Designing a nanobody against a plant L-dopachrome isomerase

The site on this L-dopachrome isomerase, from a flowering plant, mixes nonpolar side chains with charges and backbone carbonyls. A binder must cover the nonpolar surface without depriving polar groups of their hydrogen bonds. All structures and binding outcomes here are computed predictions, with no affinity measurements behind them.

Target: MPTLNLFTNLPVDTVVASDILRDATKAVAKIIGKPESYVMILLNGGVPIAFAGTEEPAAYGELISIGGLGPSVNGKLSSTIAEILQTKLYIDSSRFYIKFYDVQRSFFGFNGSTF

Starting nanobody: QVQLQESGGGLVQAGGSLRLSCAASGTLFRIVGAGWYRQAPGKERELVAGITSGGKTFYADSVKGRFTISRDNAKNTVYLQMNSLKPEDTAVYYCAVIVLILDSSRTYFYYWGQGTQVTVSS

Structure prediction before any mutation:
Amino acid sequence: MPTLNLFTNLPVDTVVASDILRDATKAVAKIIGKPESYVMILLNGGVPIAFAGTEEPAAYGELISIGGLGPSVNGKLSSTIAEILQTKLYIDSSRFYIKFYDVQRSFFGFNGSTF
Amino acid sequence: QVQLQESGGGLVQAGGSLRLSCAASGTLFRIVGAGWYRQAPGKERELVAGITSGGKTFYADSVKGRFTISRDNAKNTVYLQMNSLKPEDTAVYYCAVIVLILDSSRTYFYYWGQGTQVTVSS
């Protein structure tokens, strides 16, 4: 159920995408403390982005989880996801925003029902 | 179209130094980010060092203090200075760059080099 939705104005070819998806899955599962089998990562490349008045390389993320979030966990998620984007796409961490959403089980659907 | 030419690899004794170069050539482009990666036999390719669009450098923990990435924008060349080399640094080294094509589309492209062998003997 942890869901990370990533957007960037940079291209993400199949090889780079697979690397990002794999690394992000492992990191999110480990940091939140949930099975990889419930982690979903979405990666959207080539999305027009302006930040601070420029269209230089940038990214945005949303992370949704049923619990397991908090100041310490969120800080580690922010830094670790920023590091993945830096190492794979060379995006400055100063041009990356991520927002965290803690949601209730009944507000998250799966397998034809809710959690 | 952009082509990458890697050079500077070779055989060196432990404690020695090498300087890798990655020269990009083509028409009307700008490098917006670059990195060096390495792959030893039977292992996954790993980041060694990178430089972001804003010029920030970053390094794998295993090479911090020994390796330095830099670029020369006038020559469209990215460098990796490797000092205090160890046998575990033995690998094929690859450069990778993201470029912005400076035409009306202003499209970004990701390019990989072909690799250069670095062998560090004990």
């Amino acid at each position: 159920m942890p869901t990370l939705n990533l957007f960037t104005n940079l291209p993400v070819d199949t090889v780079v995408a697979s690397d990002i998806l794999r690394d992000a899955t492992k990191a999110v599962a480990k940091i939140i403390g949930k099975p990889e089998s419930y982690v979903m990562i979405l990666l959207n490349g080539g999305v027009p982005i302006a930040f601070a008045g420029t269209e230089e390389p940038a990214a945005y993320g949303e992370l949704i989880s049923i619990g397991g979030l908090g100041p310490s966990v969120n800080g580690k998620l922010s830094s670790t996801i920023a590091e993945i984007l830096q190492t794979k796409l060379y995006i400055d961490s100063s041009r990356f925003y991520i927002k965290f959403y803690d949601v209730q089980r009944s507000f998250f659907g799966f397998n034809g029902s809710t959690f | 179209q952009v082509q990458l030419q890697e050079s500077g690899g070779g055989l060196v004794q432990a404690g020695g130094s090498l300087r890798l170069s990655c020269a990009a050539s083509g028409t009307l482009f700008r490098i917006v980010g670059a990195g060096w990666y390495r792959q030893a036999p039977g292992k996954e390719r790993e980041l060694v060092a990178g430089i972001t669009s804003g010029g920030k450098t970053f390094y794998a923990d295993s090479v911090k203090g020994r390796f330095t990435i830099s670029r020369d924008n006038a020559k469209n060349t990215v460098y990796l200075q490797m000092n205090s080399l160890k046998p575990e640094d033995t690998a094929v080294y690859y450069c990778a760059v993201i470029v912005l094509i400076l035409d009306s589309s202003r499209t970004y492209f990701y390019y990989w080099g072909q690799g250069t062998q670095v062998t560090v003997s004990s």

Numbering runs sequentially along each chain and follows no antibody scheme. In the starting model, binder Y37, T52, S53, F58 and I98 surround target Y90, which lies in a loop just beyond a helix. Binder R30 forms a salt bridge with target E56, while Y108 and Y110 in CDR3 reach target L10, P11 and V16. Mutations are always in the binder, and each variant is made from and compared with the working design, the best so far.

1. A34Y with F58L sends computed binding sharply down. CDR1 A34 only grazes target Y90, while CDR2 F58 packs against target Q86, T87 and Y90. The variant has no reliable pose, so added bulk and a lost aromatic ring are inseparable as possible causes.

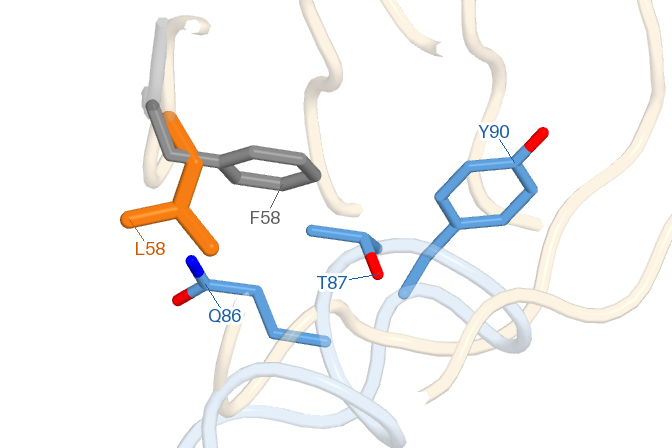
F58L near target Q86, T87 and Y90, overlaid on the earlier pose, with the old side chain gray, the new orange and the target blue. Dashes in these pictures mark polar contacts in a single prediction; the description keeps to bonds found in a majority of the models.

2. G35L with A96L gives a large predicted loss. Both original residues, in CDR1 and CDR3 respectively, lie at the edge of target Y90. The model cannot place the variant with confidence; either leucine, or the pair, may crowd that ring.

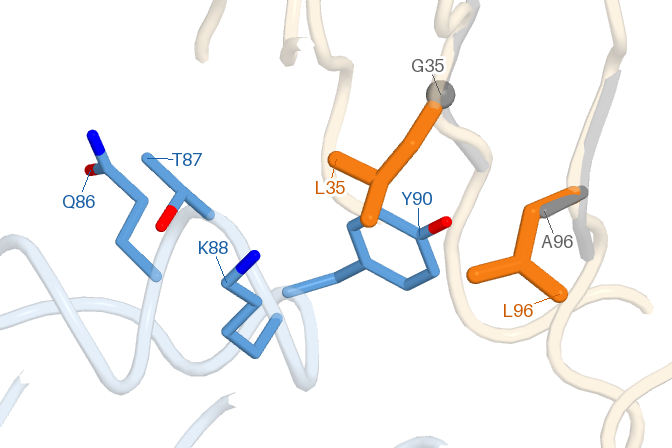
G35L and A96L overlaid on the earlier pose, near target T87, K88 and Y90.

3. I98V leaves computed binding about level and is not kept. In CDR3, isoleucine packs against target L10, L89 and Y90. Valine, one carbon smaller, gives up only L89, suggesting that this contact is dispensable.

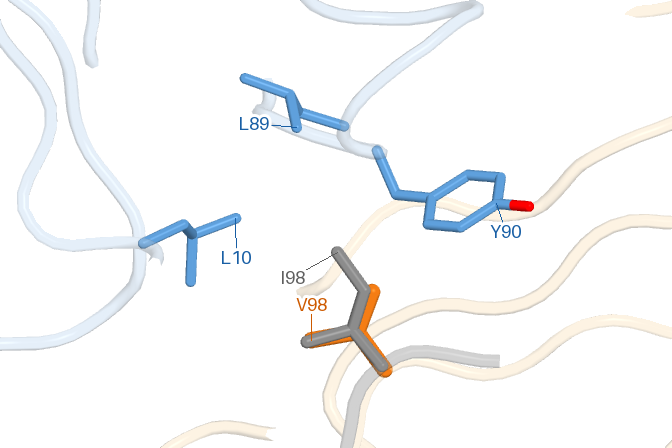
I98V beside target L10, L89 and Y90.

4. G33R makes the nanobody far less likely to bind, by the model. The CDR1 glycine just brushes target Y90, and arginine yields no dependable pose. A long, charged side chain may find no room here.

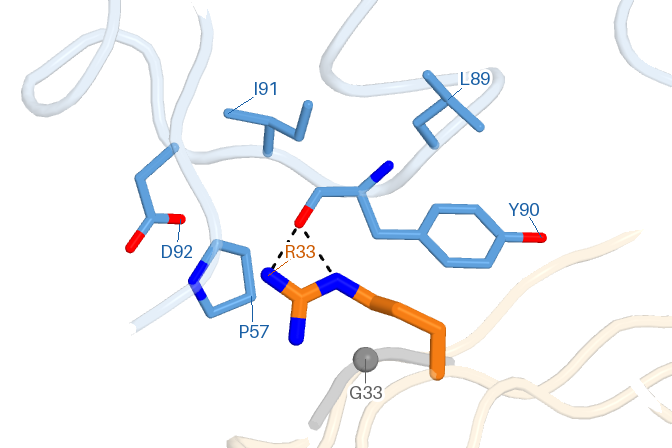
G33R with target P57, L89, Y90 and D92.

5. G35R with I98P brings a large predicted loss. G35 lies close to target Y90, and I98 covers target L10, L89 and Y90. With no credible pose to inspect, crowding by arginine and distortion of CDR3 by proline both remain plausible.

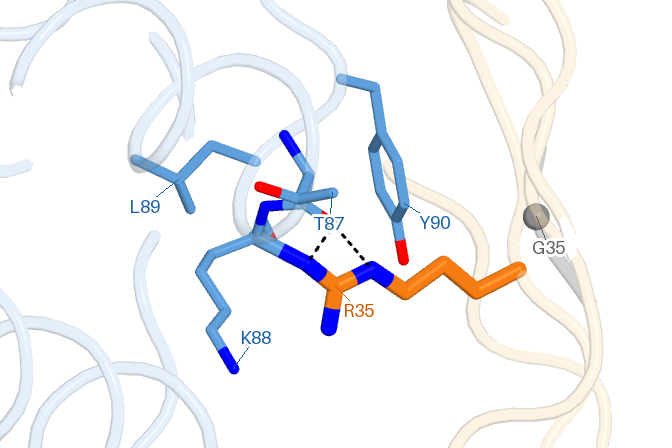
G35R near target T87, K88, L89 and Y90.

6. S53D with Y108F produces no appreciable predicted change, and neither is retained. In CDR2, D53 still touches target P57, but loses the backbone hydrogen bond to target Y90 and brings negative charge near target E56. F108 cannot hydrogen-bond to the target E55 backbone, but adds N9 and P57 to its packing against L10 and P11. These effects may offset one another.

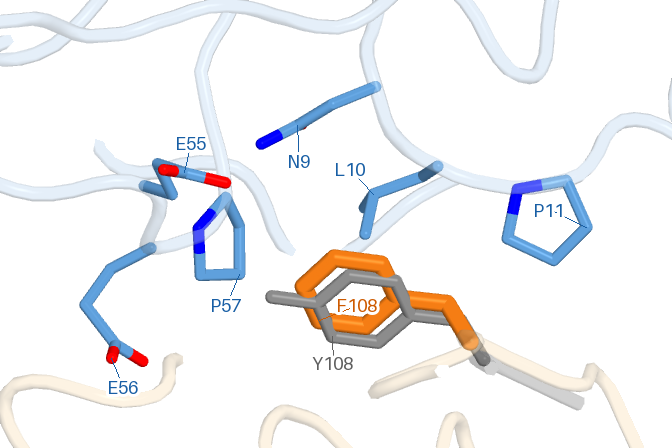
Y108F among target N9, L10, P11, E55 and P57.

7. With A34I, computed binding goes down steeply. Alanine makes only marginal contact with target Y90, and isoleucine leaves the pose uncertain. Together with the earlier tyrosine variant, this suggests that position 34 needs a small residue.

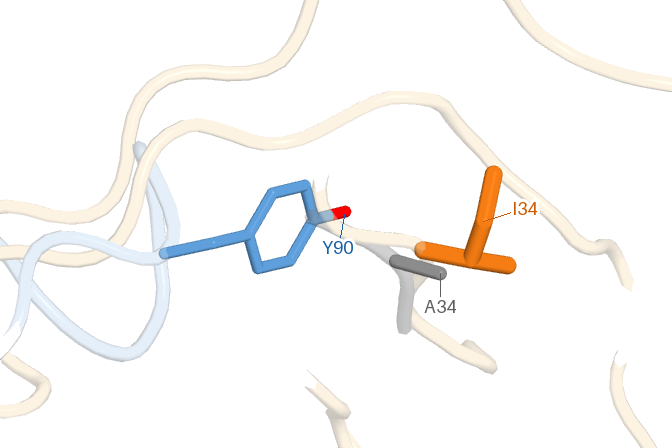
A34I overlaid on the earlier pose, near target Y90.

8. R30N with G33L is much less likely to bind, by the model, and no convincing complex emerges. Asparagine cannot keep the salt bridge from CDR1 to target E56, and leucine adds bulk beside target Y90. Their contributions cannot be separated.

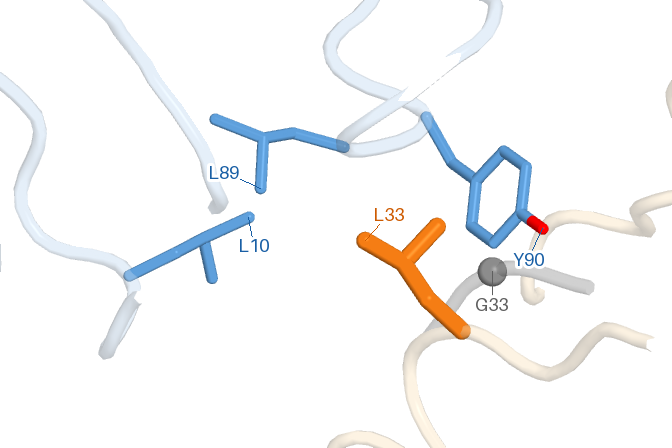
G33L near target L10, L89 and Y90.

9. I98K causes a large predicted loss. Isoleucine sits against target L10, L89 and Y90, whereas the lysine variant has no trustworthy pose. Since valine is tolerated, the likely difficulty is placing a charge on this nonpolar patch.

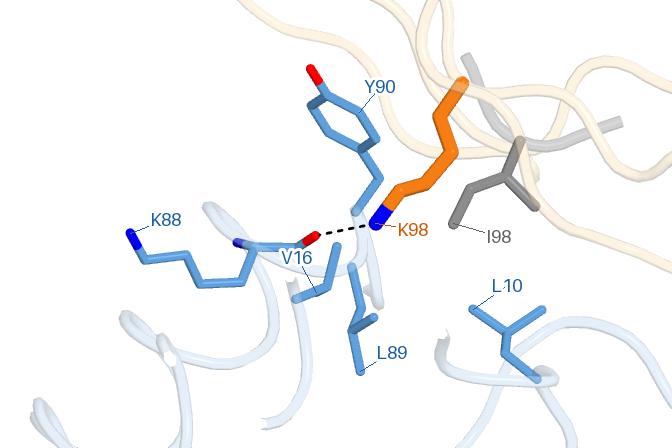
I98K with target L10, V16, L89 and Y90.

10. Y108W leaves computed binding essentially unchanged and is set aside. Tryptophan preserves packing on target L10 and P11 but lacks the hydrogen bond to the target E55 backbone. An aromatic face seems to matter more here than the hydroxyl.

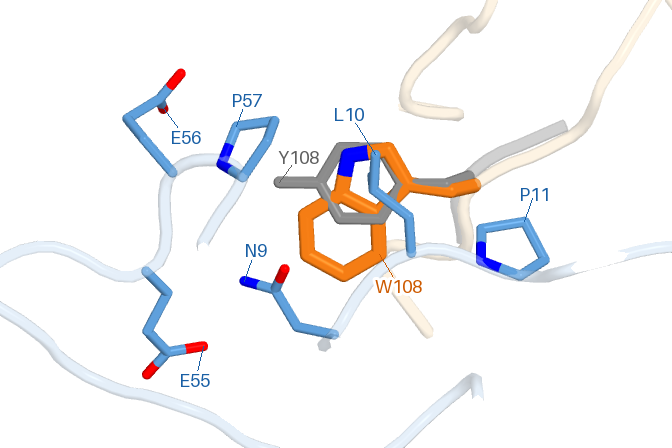
Y108W beside target L10, P11 and E55.

11. G33W drives computed binding far down. Where glycine skims target Y90, the largest side chain leaves no reliable pose. As with arginine and leucine, lack of space is a reasonable inference.

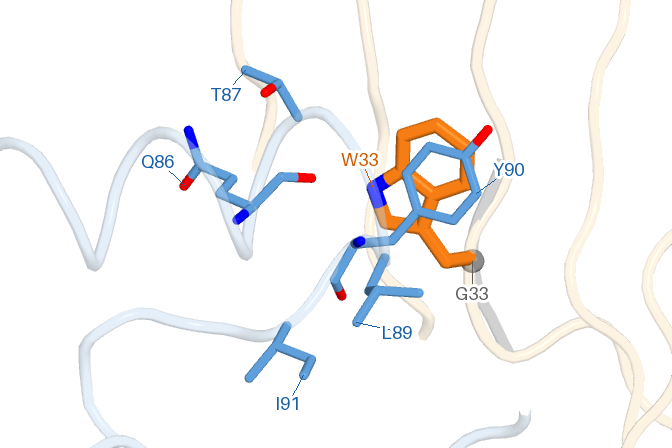
G33W overlaid on the earlier pose, near target L89, Y90 and I91.

12. A96R gives a large predicted gain and becomes the working design. Alanine hardly reaches target Y90. Arginine packs against it and hydrogen-bonds to both Y90 and the target K88 backbone. Carbonyls at the end of a helix often lack partners, which probably makes this a good place for a long, positively charged donor.

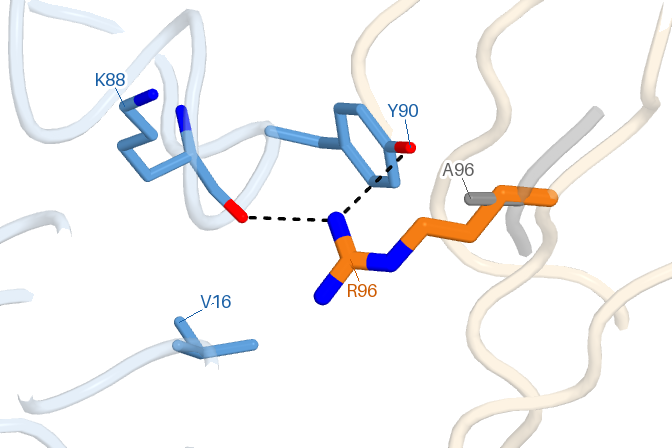
A96R with target V16, K88 and Y90.

13. Y108K makes binding far less likely, by the model. Lysine keeps the hydrogen bond to the target E55 backbone and the contact with L10, but loses target P11 and P57. Binder G54 also loses its hydrogen bond to target D92. A flexible chain apparently cannot replace a flat ring against these prolines.

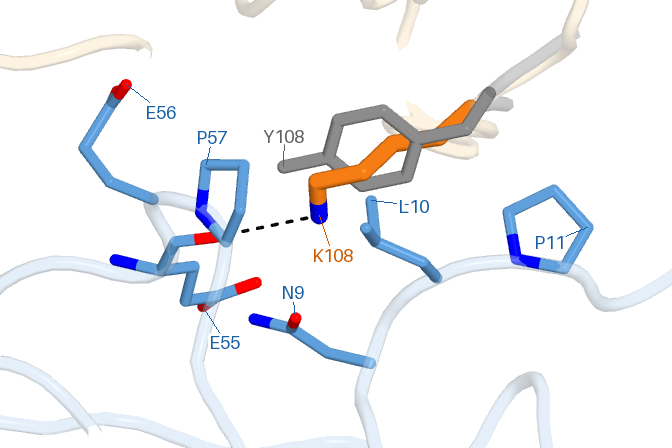
Y108K among target L10, P11, E55 and P57.

14. G54N with R106F lowers computed binding. In CDR2, N54 touches target D92 but lacks glycine's backbone hydrogen bond to it, and binder T52 loses its bond to D92 too. In CDR3, R106 grazes target E55, whereas F106 finds no lasting contact. The disrupted bonding may explain the loss, though neither mutation is tested alone.

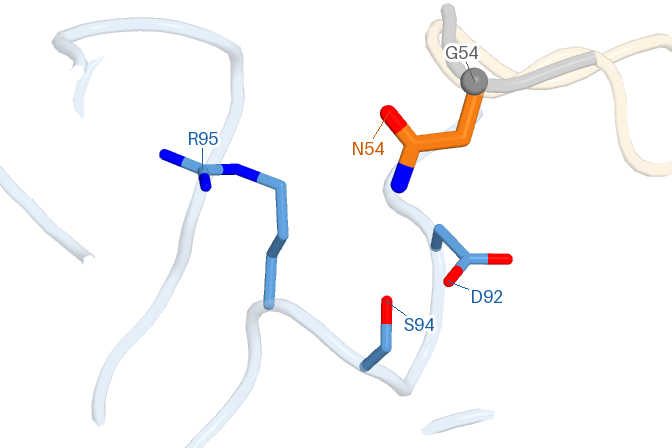
G54N near target D92, S94 and R95.

15. Y110F brings a predicted gain and is carried forward. In the working design, Y110 packs on target P11 and hydrogen-bonds to its backbone. Phenylalanine gives up that bond but reaches target L89 and Y90 as well, and binder I98 gains contact with P11. Removing the hydroxyl seems to let the ring settle into the nonpolar patch.

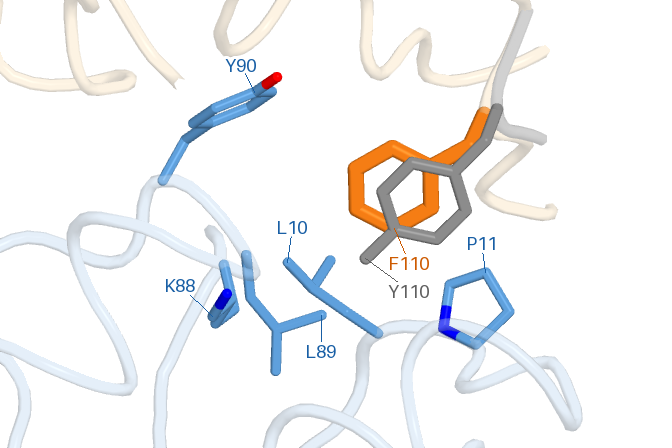
Y110F beside target P11, L89 and Y90.

16. G33S sends computed binding sharply down. Serine packs against target Y90 more than glycine does, and binder K56 gains a hydrogen bond to target S93. However, binder R96 loses its bond to Y90, T52 leaves target Q86, and I98 leaves target P11. Even a small side chain appears to disturb the fit.

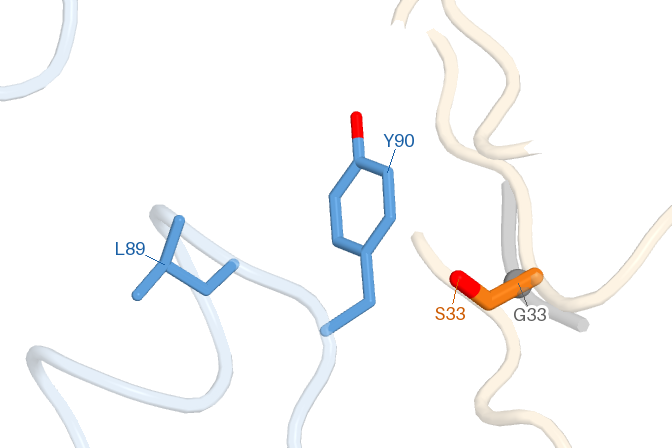
G33S next to target L89 and Y90.

17. F29L with I98V raises computed binding, and both enter the working design. Neither residue at CDR1 position 29 has a stable target contact. V98 only grazes target L10 and Y90, where isoleucine packs against them and P11. Meanwhile, binder Y108 gains target N9 and F110 gains target L10. The rings may fit better beside valine, but I98V alone is neutral in variant 3, so the cause remains unclear.

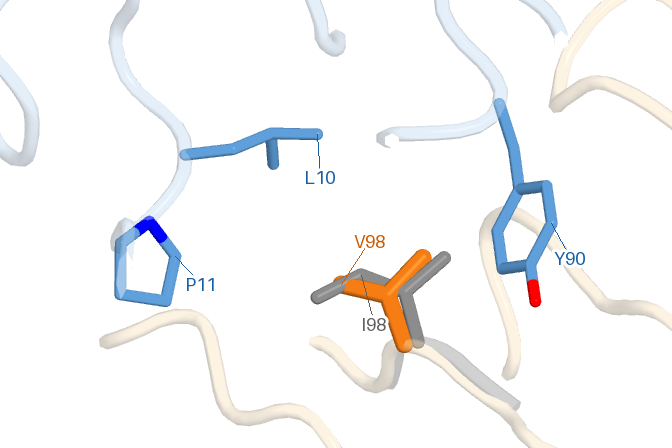
I98V with target L10, P11 and Y90.

18. Y108F with F110K results in a large predicted loss. F108 keeps its packing but loses the bond to the target E55 backbone. K110 touches target P11 and bonds to its backbone, abandoning L10, L89 and Y90. Binder V98 now packs on Y90, but R96 leaves target K88 and Y90 for a salt bridge with target D13. Lysine is the likelier cause, given variant 6, although it is not tested alone.

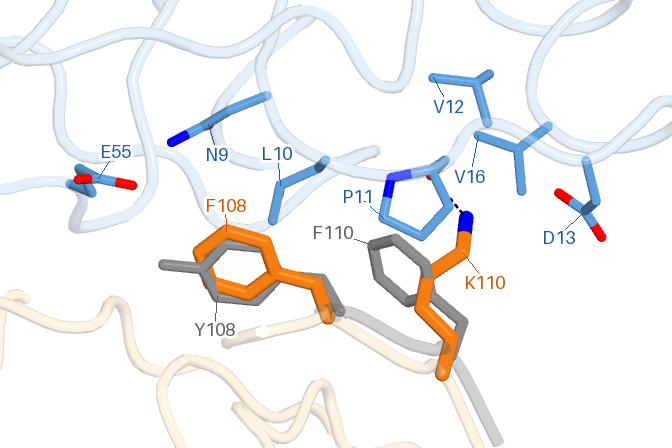
Y108F and F110K near target L10, P11, D13 and E55.

19. G33D with F58N is far less likely to bind, by the model. D33 presses on target Y90, while N58 keeps target T87 but loses Q86 and Y90. The pose shifts: binder T52 releases target D92, and S53 releases target P57. Binder E44, R45 and R96 form new contacts with target R22, V15 and the P11 backbone, respectively, which evidently do not compensate. Either mutation could drive the shift.

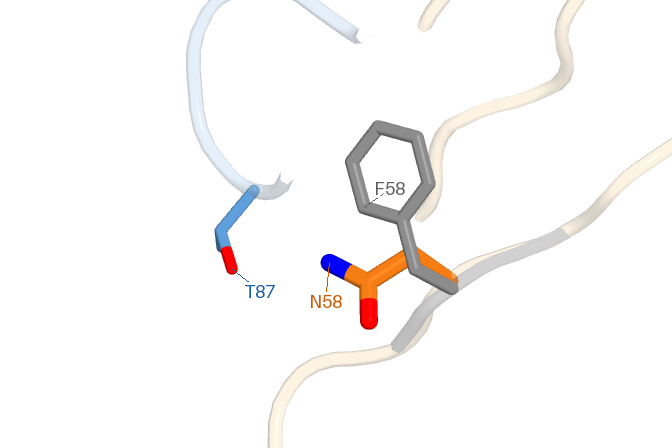
F58N near target T87, with the old binder overlaid on the new pose.

The best design overall is variant 17, carrying F29L, A96R, I98V and Y110F. It has a confidently modelled interface and is far more likely to bind than the starting nanobody, by the model.

Final nanobody: QVQLQESGGGLVQAGGSLRLSCAASGTLLRIVGAGWYRQAPGKERELVAGITSGGKTFYADSVKGRFTISRDNAKNTVYLQMNSLKPEDTAVYYCRVVVLILDSSRTYFFYWGQGTQVTVSS

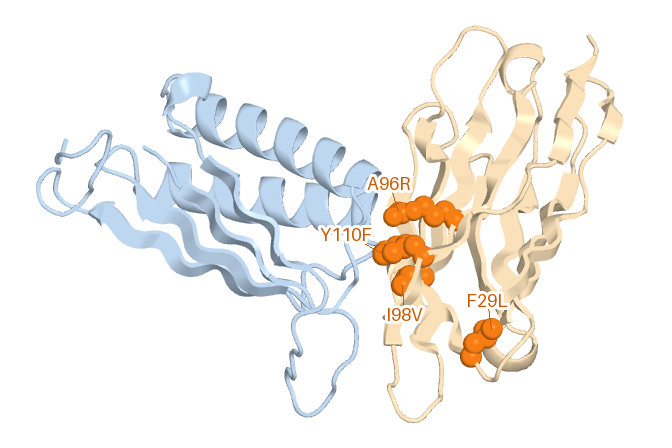
The final complex, with the target pale blue, the binder pale orange and the mutated side chains as orange spheres.

The predictions favor a binder that surrounds target Y90 closely. Arginine at binder position 96 packs on that ring and hydrogen-bonds to it and to the K88 backbone. The target's nonpolar patch around L10, P11 and L89 prefers an aromatic residue at binder position 108, phenylalanine at 110, and valine or isoleucine at 98. Binder R30, Y37, T52 and F58 complete the modelled interface against target E56, Y90, D92 and the helix, though their individual importance is untested.

The predictions also favor keeping binder G33, A34 and G35 small, with the clearest evidence at 33, where even serine is costly. Avoid lysine at 98 and 108, and probably at 110. Near target Y90, a light contact does not by itself mean spare room: position 96 rewards a long donor, while position 33 accepts none of the side chains tried.